Target, a YdhG-like domain-containing protein: MNPNPEVDLYLEQGCMRCRFGGTPDCKVHRWEDTLKALRAILLSSGLTEEVKWRQPCYTHQGRNLVIMSAFKEYCALNFLKGGLIEDRHGFLEKPGEHTQTGRQMRFRSADEVKASEAAIRDYIQQAVEIERVGKAAPPREAPELPMPDELLRKFDEMPELRRAFESLTPGRRRAYLLHFSAPKQSKTRAARVEKCIPMILEGKGLYDR

Starting minibinder: MKELIIKFKKLLAKNGLDPAPVSIFMQEAKEDPEEGLEMIKDFVRELLAKLEKFRKAYEKAGVDVEEVEKVGREILK

Predicted structure:
């Protein structure tokens, strides 16, 4: 566990860039005991801490997991992929309207932090596991899979098939390309392309019915 | 500005980029508009730097880098 001096400074002085930074009216000072209790749990869970976006941010293997925030009425742990967490304890809330992935656990005292420590540790372990196995990772990294010759030949014969295929979402295109490329024999690849023509022309994915 | 940030959030989600930090900072902005806006701007600056550095990779992943950068720059004004 390696305390980061930038987080020490955050807890001692608050956000120095806001209207109340460095004053007793800063929300960070109001919640000092609560934030320190949360920090102790976060550090003992093997997370790395740093200040990002003016707040303590906790990472695992370079991936952001949790933001620790101070609000007027409570402190929060913001689990960035909290929507993937199984909420066994019933403490996870959405931070606002139209929130798809993030969830908050809210605290109003250090005693409350202590009383919910087992739940906090469970949510942290789930967040670590989600990142370890790569659940819901965006497809931003993968290069385009090569198109097999059998598909390219069909595109030459049927230009509307190419247009329909290119209009599919990236995930649907990738699923088809994996399906077409898996067989070792060309005749099997070609048969798979043939079978999927109607679905592609309808804009459907490989697993749609 | 609020409408622009909501548009940006939707644009991030549409492109498979994580909008969760923006939602947190909008909650901050309800209590302290200047601080919340600066949190959002810091996030936007970091994202734009990543999009510039790894542009080809993001484009190959299907991200509309040009539109995300356009809306992000409007937020930074």
């Amino acid at each position: 566990m390696n305390p980061n001096p930038e987080v020490d400074l955050y807890l001692e002085q608050g956000c120095m860039r806001c209207r109340f930074g460095g004053t007793p009216d800063c929300k960070v000072h109001r919640w000092e005991d609560t934030l320190k209790a949360l920090r102790a749990i976060l550090l003992s869970s093997g997370l790395t801490e740093e200040v990002k976006w003016r707040q303590p941010c906790y990472t695992h293997q370079g991936r952001n997991l949790v933001i620790m925030s101070a609000f007027k009425e409570y402190c929060a742990l913001n689990f960035l992929k909290g929507g993937l967490i199984e909420d066994r304890h019933g403490f996870l809330e959405k931070p606002g309207e139209h929130t798809q992935t993030g969830r908050q656990m809210r605290f109003r005292s250090a005693d409350e932090v202590k009383a919910s420590e087992a739940a906090i540790r469970d949510y942290i372990q789930q967040a670590v596991e989600i990142e370890r196995v790569g659940k819901a990772a965006p497809p931003r990294e993968a290069p385009e899979l090569p198109m097999p010759d059998e598909l390219l030949r069909k595109f030459d014969e049927m230009p509307e098939l190419r247009r329909a295929f290119e209009s599919l979402t990236p995930g649907r295109r990738r699923a088809y390309l994996l399906h077409f490329s898996a067989p070792k024999q060309s005749k099997t690849r070609a048969a798979r392309v043939e079978k999927c023509i109607p679905m592609i022309l309808e804009g459907k994915g490989l697993y749609d019915r | 500005m609020k409408e622009l940030i909501i548009k940006f959030k939707k644009l991030l989600a549409k492109n498979g980029l994580d909008p969760a930090p923006v939602s947190i900072f909008m909650q901050e902005a309800k209590e302290d508009p200047e601080e919340g806006l600066e949190m959002i701007k810091d996030f936007v600056r970091e994202l734009l730097a990543k999009l510039e550095k790894f542009r080809k990779a993001y484009e190959k992943a299907g991200v509309d880098v040009e539109e995300v950068e356009k809306v992000g720059r409007e937020i930074l004004k």

All structures and binding effects described here were predicted by computation, and none was measured.

The first candidate, p.Phe25Glu, was strongly disfavored by the calculation relative to the starting baseline. Phe25, in binder helix 2, had rested against target Trp53, and with glutamate the binder could not be placed reliably. A charge probably suited this aromatic surface poorly.

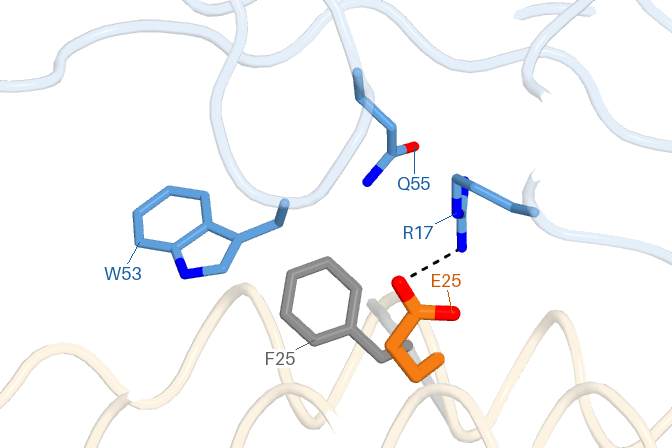
The p.Phe25Glu site, with the old side chain in gray, the new one in orange, and target Arg17, Trp53 and Gln55 in blue. Each close-up shows one of several predicted models, with close polar atoms joined by dashes; the discussion ignores those that don't recur across predictions.

With p.Glu28His, computed binding went up sharply, and this candidate became the baseline. In helix 2, Glu28 had formed a salt bridge with target Lys27. Histidine kept its contact with target Phe71 and hydrogen-bonded to Gln55 and Ser69, suggesting that a polar ring suited this partly aromatic, partly polar site. The pose shifted, and binder Glu35 switched its salt bridge from target Arg54 to Lys27.

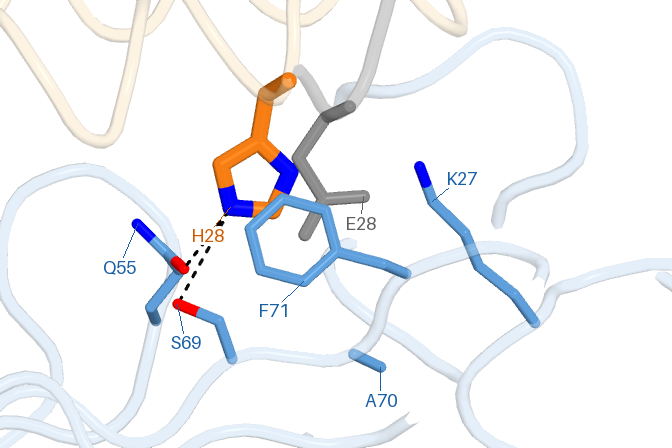
Mutation p.Glu28His with target Lys27, Gln55, Ser69 and Phe71.

The mutation p.Gln27Ser sent computed binding far down. Gln27, in helix 2, had touched target Phe71 and Pro95 and hydrogen-bonded to Tyr74 and Gln104. Serine, probably too short to span these partners, reached only Pro95 and bonded to its backbone. In the shifted pose, binder His28 also lost target Gln55.

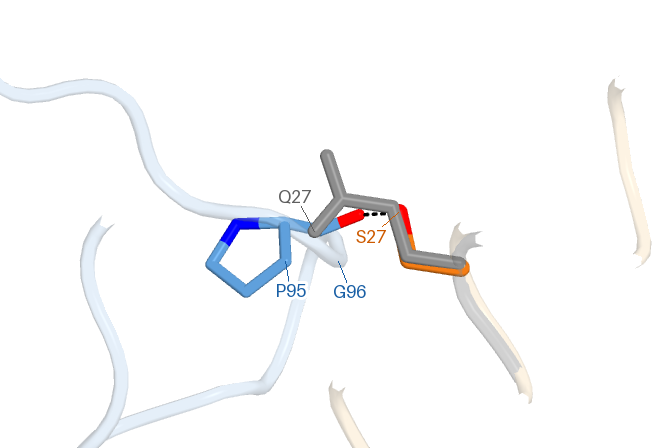
Mutation p.Gln27Ser near target Pro95 and Gly96, with the old binder overlaid on the new pose.

Candidate p.His28Gln was disfavored by the calculation. The binder moved, and glutamine kept target Phe71 and the hydrogen bond to Gln55, but bonded to Lys27 and the Ala70 backbone instead of Ser69. The rigid histidine ring may have fitted better than a flexible amide.

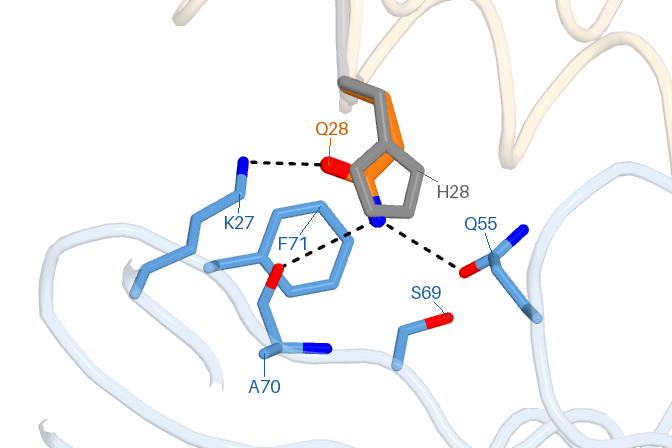
Mutation p.His28Gln with target Lys27, Gln55, Ser69, Ala70 and Phe71.

For p.Phe25Tyr, computed binding dropped steeply. The ring still lay against target Trp53, although binder Gln27 lost target Pro95 and binder Glu38 lost its salt bridge to target Arg54. The added hydroxyl may have been hard to accommodate, but the contacts did not clearly explain so large a loss.

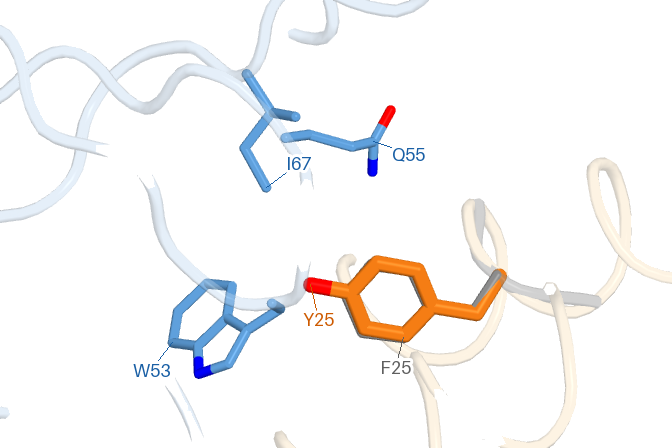
Mutation p.Phe25Tyr near target Trp53, Gln55 and Ile67, with the old binder overlaid on the new pose.

The combination p.Phe25Glu + p.Gln27Glu + p.His28Glu was heavily disfavored in the calculation. The replaced residues had engaged target Trp53, Phe71 and nearby polar groups, and no dependable pose emerged without them. Glu25 alone had been similarly damaging, so the cost of the other acids was unclear.

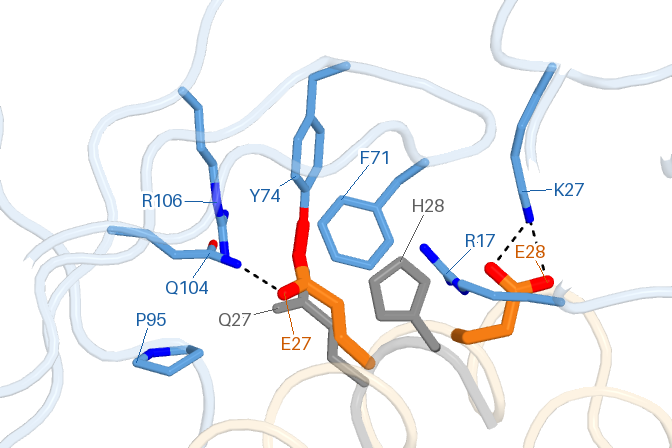
Mutations p.Gln27Glu + p.His28Glu with target Lys27, Phe71, Tyr74 and Gln104.

With p.Glu31Tyr + p.Met39Asn + p.Asp64Pro, computed binding fell greatly, and the binder's placement became uncertain. Binder Glu31 had paired with target Lys27 and touched Phe71 and Lys72, while Met39 in helix 3 had lain against target Arg54 and Gln55. Binder Asp64, in a loop, had no stable partner. Lost charge pairing, lost packing or a backbone constrained by proline could each have contributed.

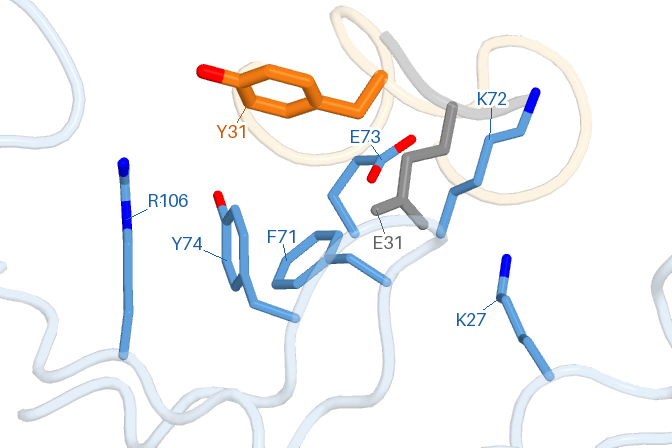
Mutation p.Glu31Tyr with target Lys27, Phe71 and Lys72.

Candidate p.Lys53Tyr was favored by the calculation and carried forward. Lys53, in helix 3, had made no lasting contact, whereas tyrosine settled against Leu178, Ser181 and Ala182 on a target helix. Binder Glu52 also reached target Ala182. The ring probably helped by covering a largely nonpolar patch that lysine had left unused.

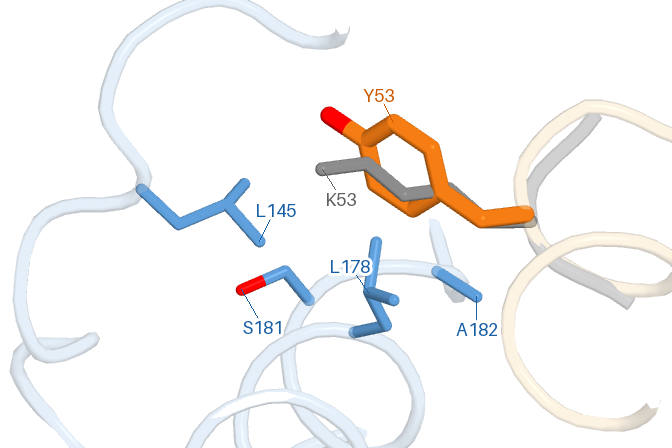
Mutation p.Lys53Tyr near target Leu178, Ser181 and Ala182, with the old binder overlaid on the new pose.

The mutation p.Ile24Val left computed binding about the same, and the baseline stood. The smaller helix 2 side chain kept target Asn78 but lost Ile67, a contact that apparently mattered little.

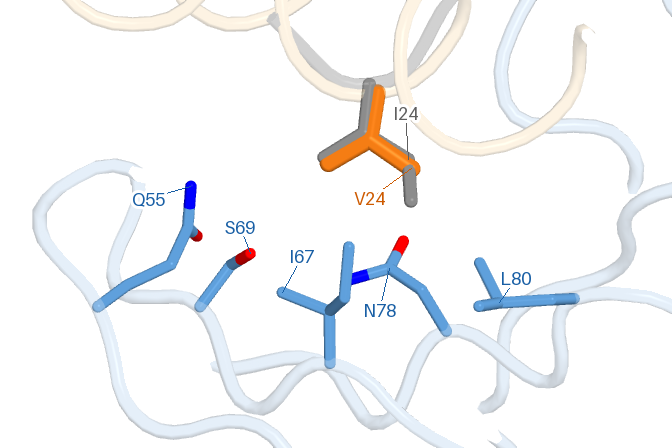
Mutation p.Ile24Val with target Ile67 and Asn78.

Candidate p.Ala20Ser was neither favored nor disfavored by the calculation and was not kept. Like alanine, serine at this helix 2 position touched target Leu80, and it added hydrogen bonds to that residue's backbone and to target Thr101. These may only have repaid the cost of removing water from the hydroxyl.

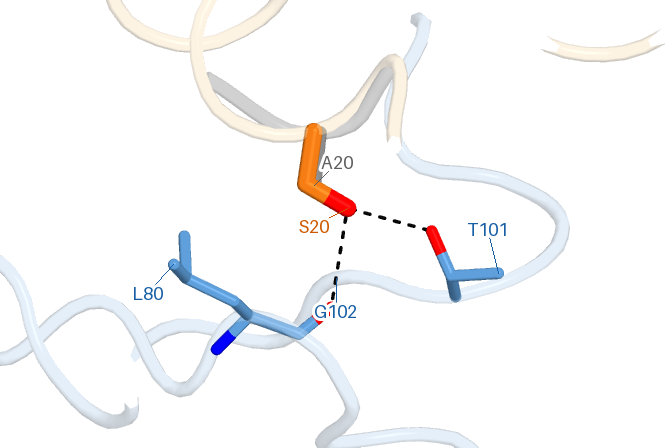
Mutation p.Ala20Ser with target Leu80, Thr101 and Gly102.

Under p.Gln27Phe + p.Asp32Ser + p.Ala61Gly, computed binding went far down. Phe27 preserved packing with target Phe71 and Pro95 but could not hydrogen-bond to Tyr74 or Gln104. Binder loop residue 32 lost its salt bridge to target Arg19. Binder position 61 stayed off the interface, though glycine may have loosened helix 3. The individual effects could not be separated.

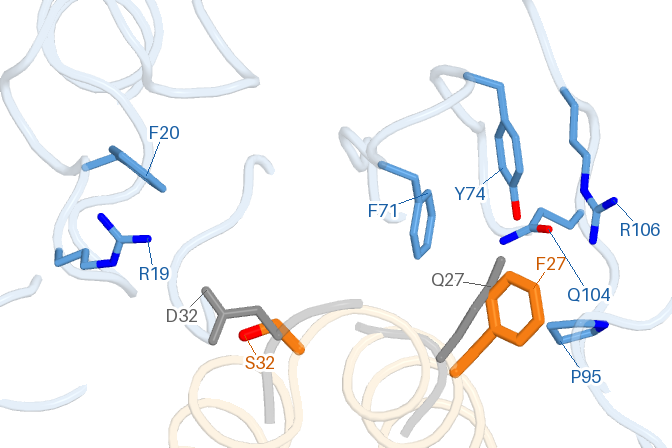
Mutations p.Gln27Phe + p.Asp32Ser with target Arg19, Phe71, Tyr74 and Gln104.

With p.Phe25Leu, computed binding held about level, so phenylalanine stayed. Leucine also leaned on target Trp53, suggesting that this position needed a hydrophobic side chain but not necessarily an aromatic one.

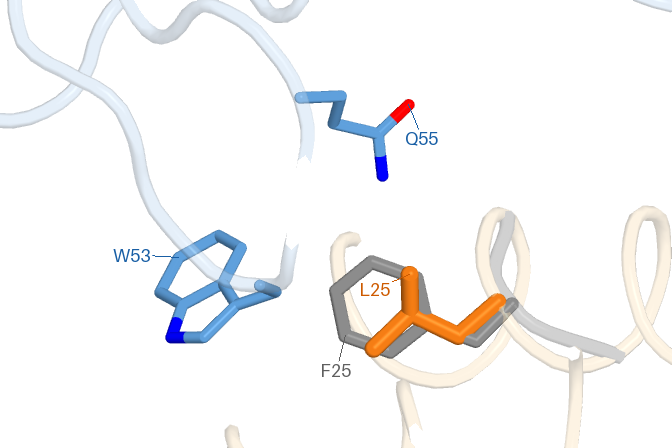
Mutation p.Phe25Leu with target Trp53 and Gln55.

The set p.Phe25Trp + p.Asp32Tyr + p.Tyr53Met was strongly disfavored by the calculation. Trp25 reached beyond target Trp53 to Gln55 and Ile67, but binder Pro21 and Ile24 lost contacts there, possibly through crowding. Tyr32 exchanged the salt bridge with target Arg19 for packing against Lys27 and Lys72, and Met53 let go of the target helix around Leu178. No single mutation could be assigned the loss.

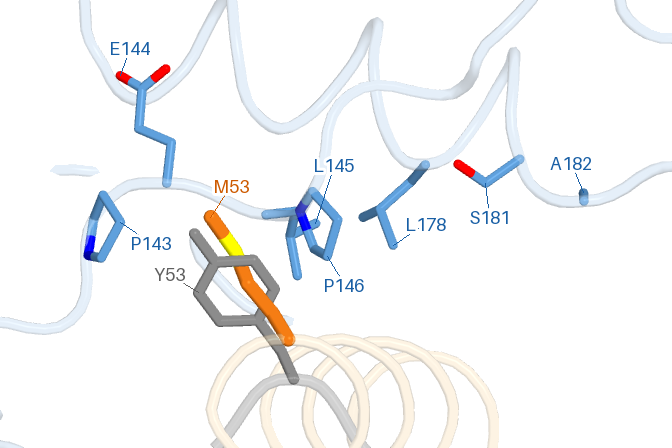
Mutation p.Tyr53Met with target Leu178, Ser181 and Ala182.

For p.Phe25Asp + p.Gln27Glu + p.His28Tyr, computed binding went down sharply. Asp25 left target Trp53 for a salt bridge with Arg17, and Glu27 kept the bonds to target Tyr74 and Gln104 while pairing with Arg106. Tyr28 lost the bond to target Gln55 and only grazed Phe71. The new charge pairs apparently could not offset what was lost.

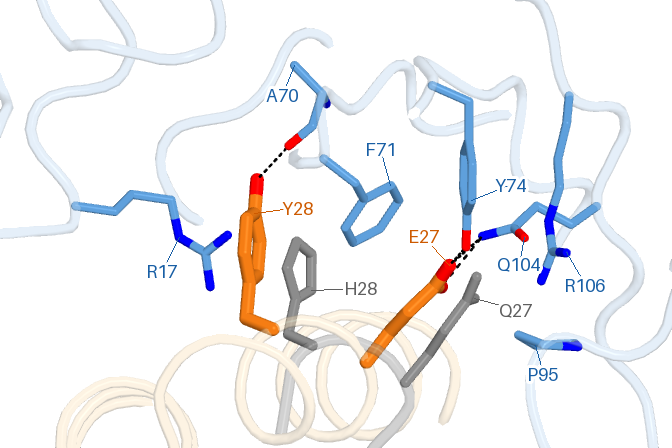
Mutations p.Gln27Glu + p.His28Tyr with target Phe71, Tyr74, Gln104 and Arg106.

With p.Asp18Asn + p.Ile24Val + p.Glu46Asp, computed binding went up, and all three mutations entered the baseline. Binder loop residue Asp18 had only brushed target Leu80 and Thr101, whereas asparagine hydrogen-bonded to the Leu80 backbone and to Thr101. Val24 again lost target Ile67. In helix 3, Asp46 gave up a hydrogen bond to target Trp53 and a salt bridge to Arg174, and sat near the like-charged target Glu141. Binder Phe25 gained target Ile67, and binder Glu52 bonded to target Tyr207. Valine alone had been neutral, and the ability of Asn18 to donate hydrogen bonds was a plausible source of the gain, but it was never tested separately.

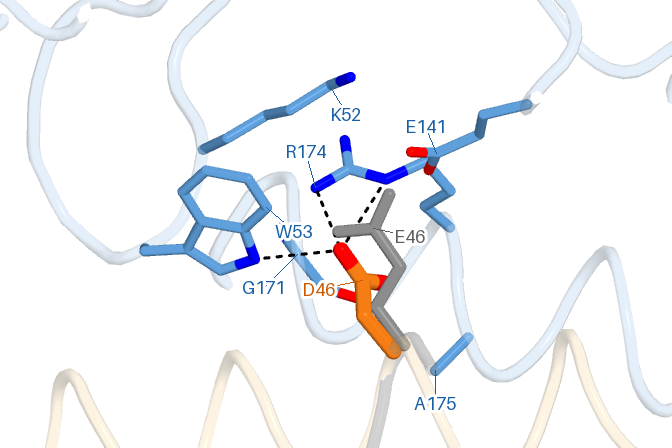
Mutation p.Glu46Asp with target Trp53, Glu141 and Arg174.

Candidate p.Lys9Met + p.Phe25Leu + p.Lys77Ser made little difference to computed binding and was not adopted. In helix 1, Met9 traded a glancing contact with target Glu97 for packing against His98. Leu25 retained target Trp53, while target Ile67 passed to binder Val24. The binder's terminal residue skimmed target Arg209 as either lysine or serine.

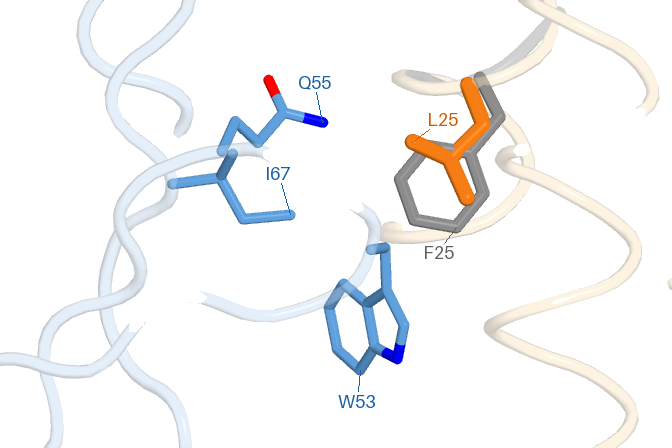
Mutation p.Phe25Leu with target Trp53, Gln55 and Ile67.

After p.Val24Leu, computed binding was essentially unchanged, and valine was retained. Leucine added target Ile67 and Phe71 to the existing Asn78 contact, but binder Phe25 lost Ile67. The neighboring side chains seemed to trade the same surface without net benefit.

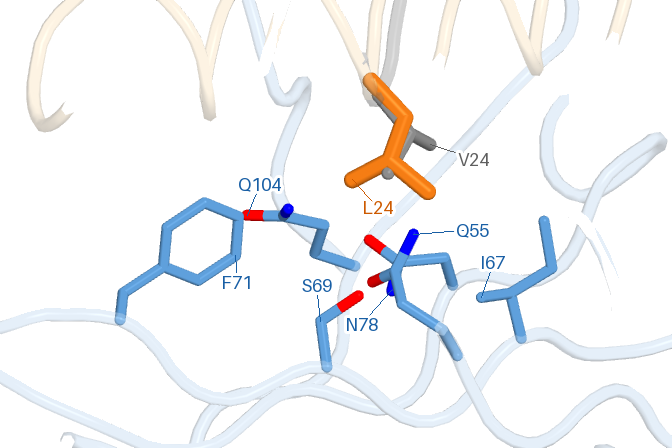
Mutation p.Val24Leu with target Ile67, Phe71 and Asn78.

The best design carried p.Asp18Asn + p.Ile24Val + p.Glu28His + p.Glu46Asp + p.Lys53Tyr. The calculation strongly favored it over the start and modelled its interface with confidence.

Its sequence: MKELIIKFKKLLAKNGLNPAPVSVFMQHAKEDPEEGLEMIKDFVRDLLAKLEYFRKAYEKAGVDVEEVEKVGREILK

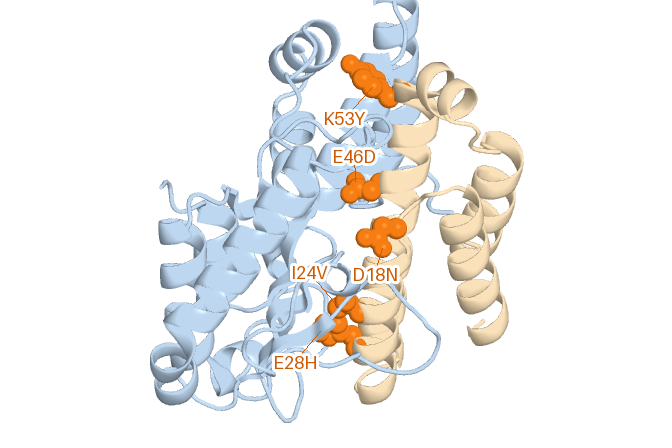
The final complex, with the target in pale blue, the binder in pale orange and side chains that differ from the start as orange spheres.

Overall, the predictions favored a binder whose helix 2 combined nonpolar packing with well-placed hydrogen bonds. This meant phenylalanine or leucine at position 25 against target Trp53, glutamine at 27 reaching target Tyr74 and Gln104, and histidine at 28 beside target Gln55, Ser69 and Phe71. On helix 3, Tyr53 extended the interface to the target helix around Leu178. Binder Asn18 and Asp46 were favored only within a combination. The best design also kept acidic residues at 31, 32, 35, 38 and 42 facing the target's basic Arg19, Lys27 and Arg54, although none was tested alone. Binder position 24 accepted isoleucine, valine or leucine, and position 20 accepted alanine or serine.

The predictions argued against glutamate or tyrosine at binder position 25, a short serine at 27, and glutamate or glutamine in place of His28. Combinations that clustered acids at these positions were also disfavored, even when they formed new salt bridges.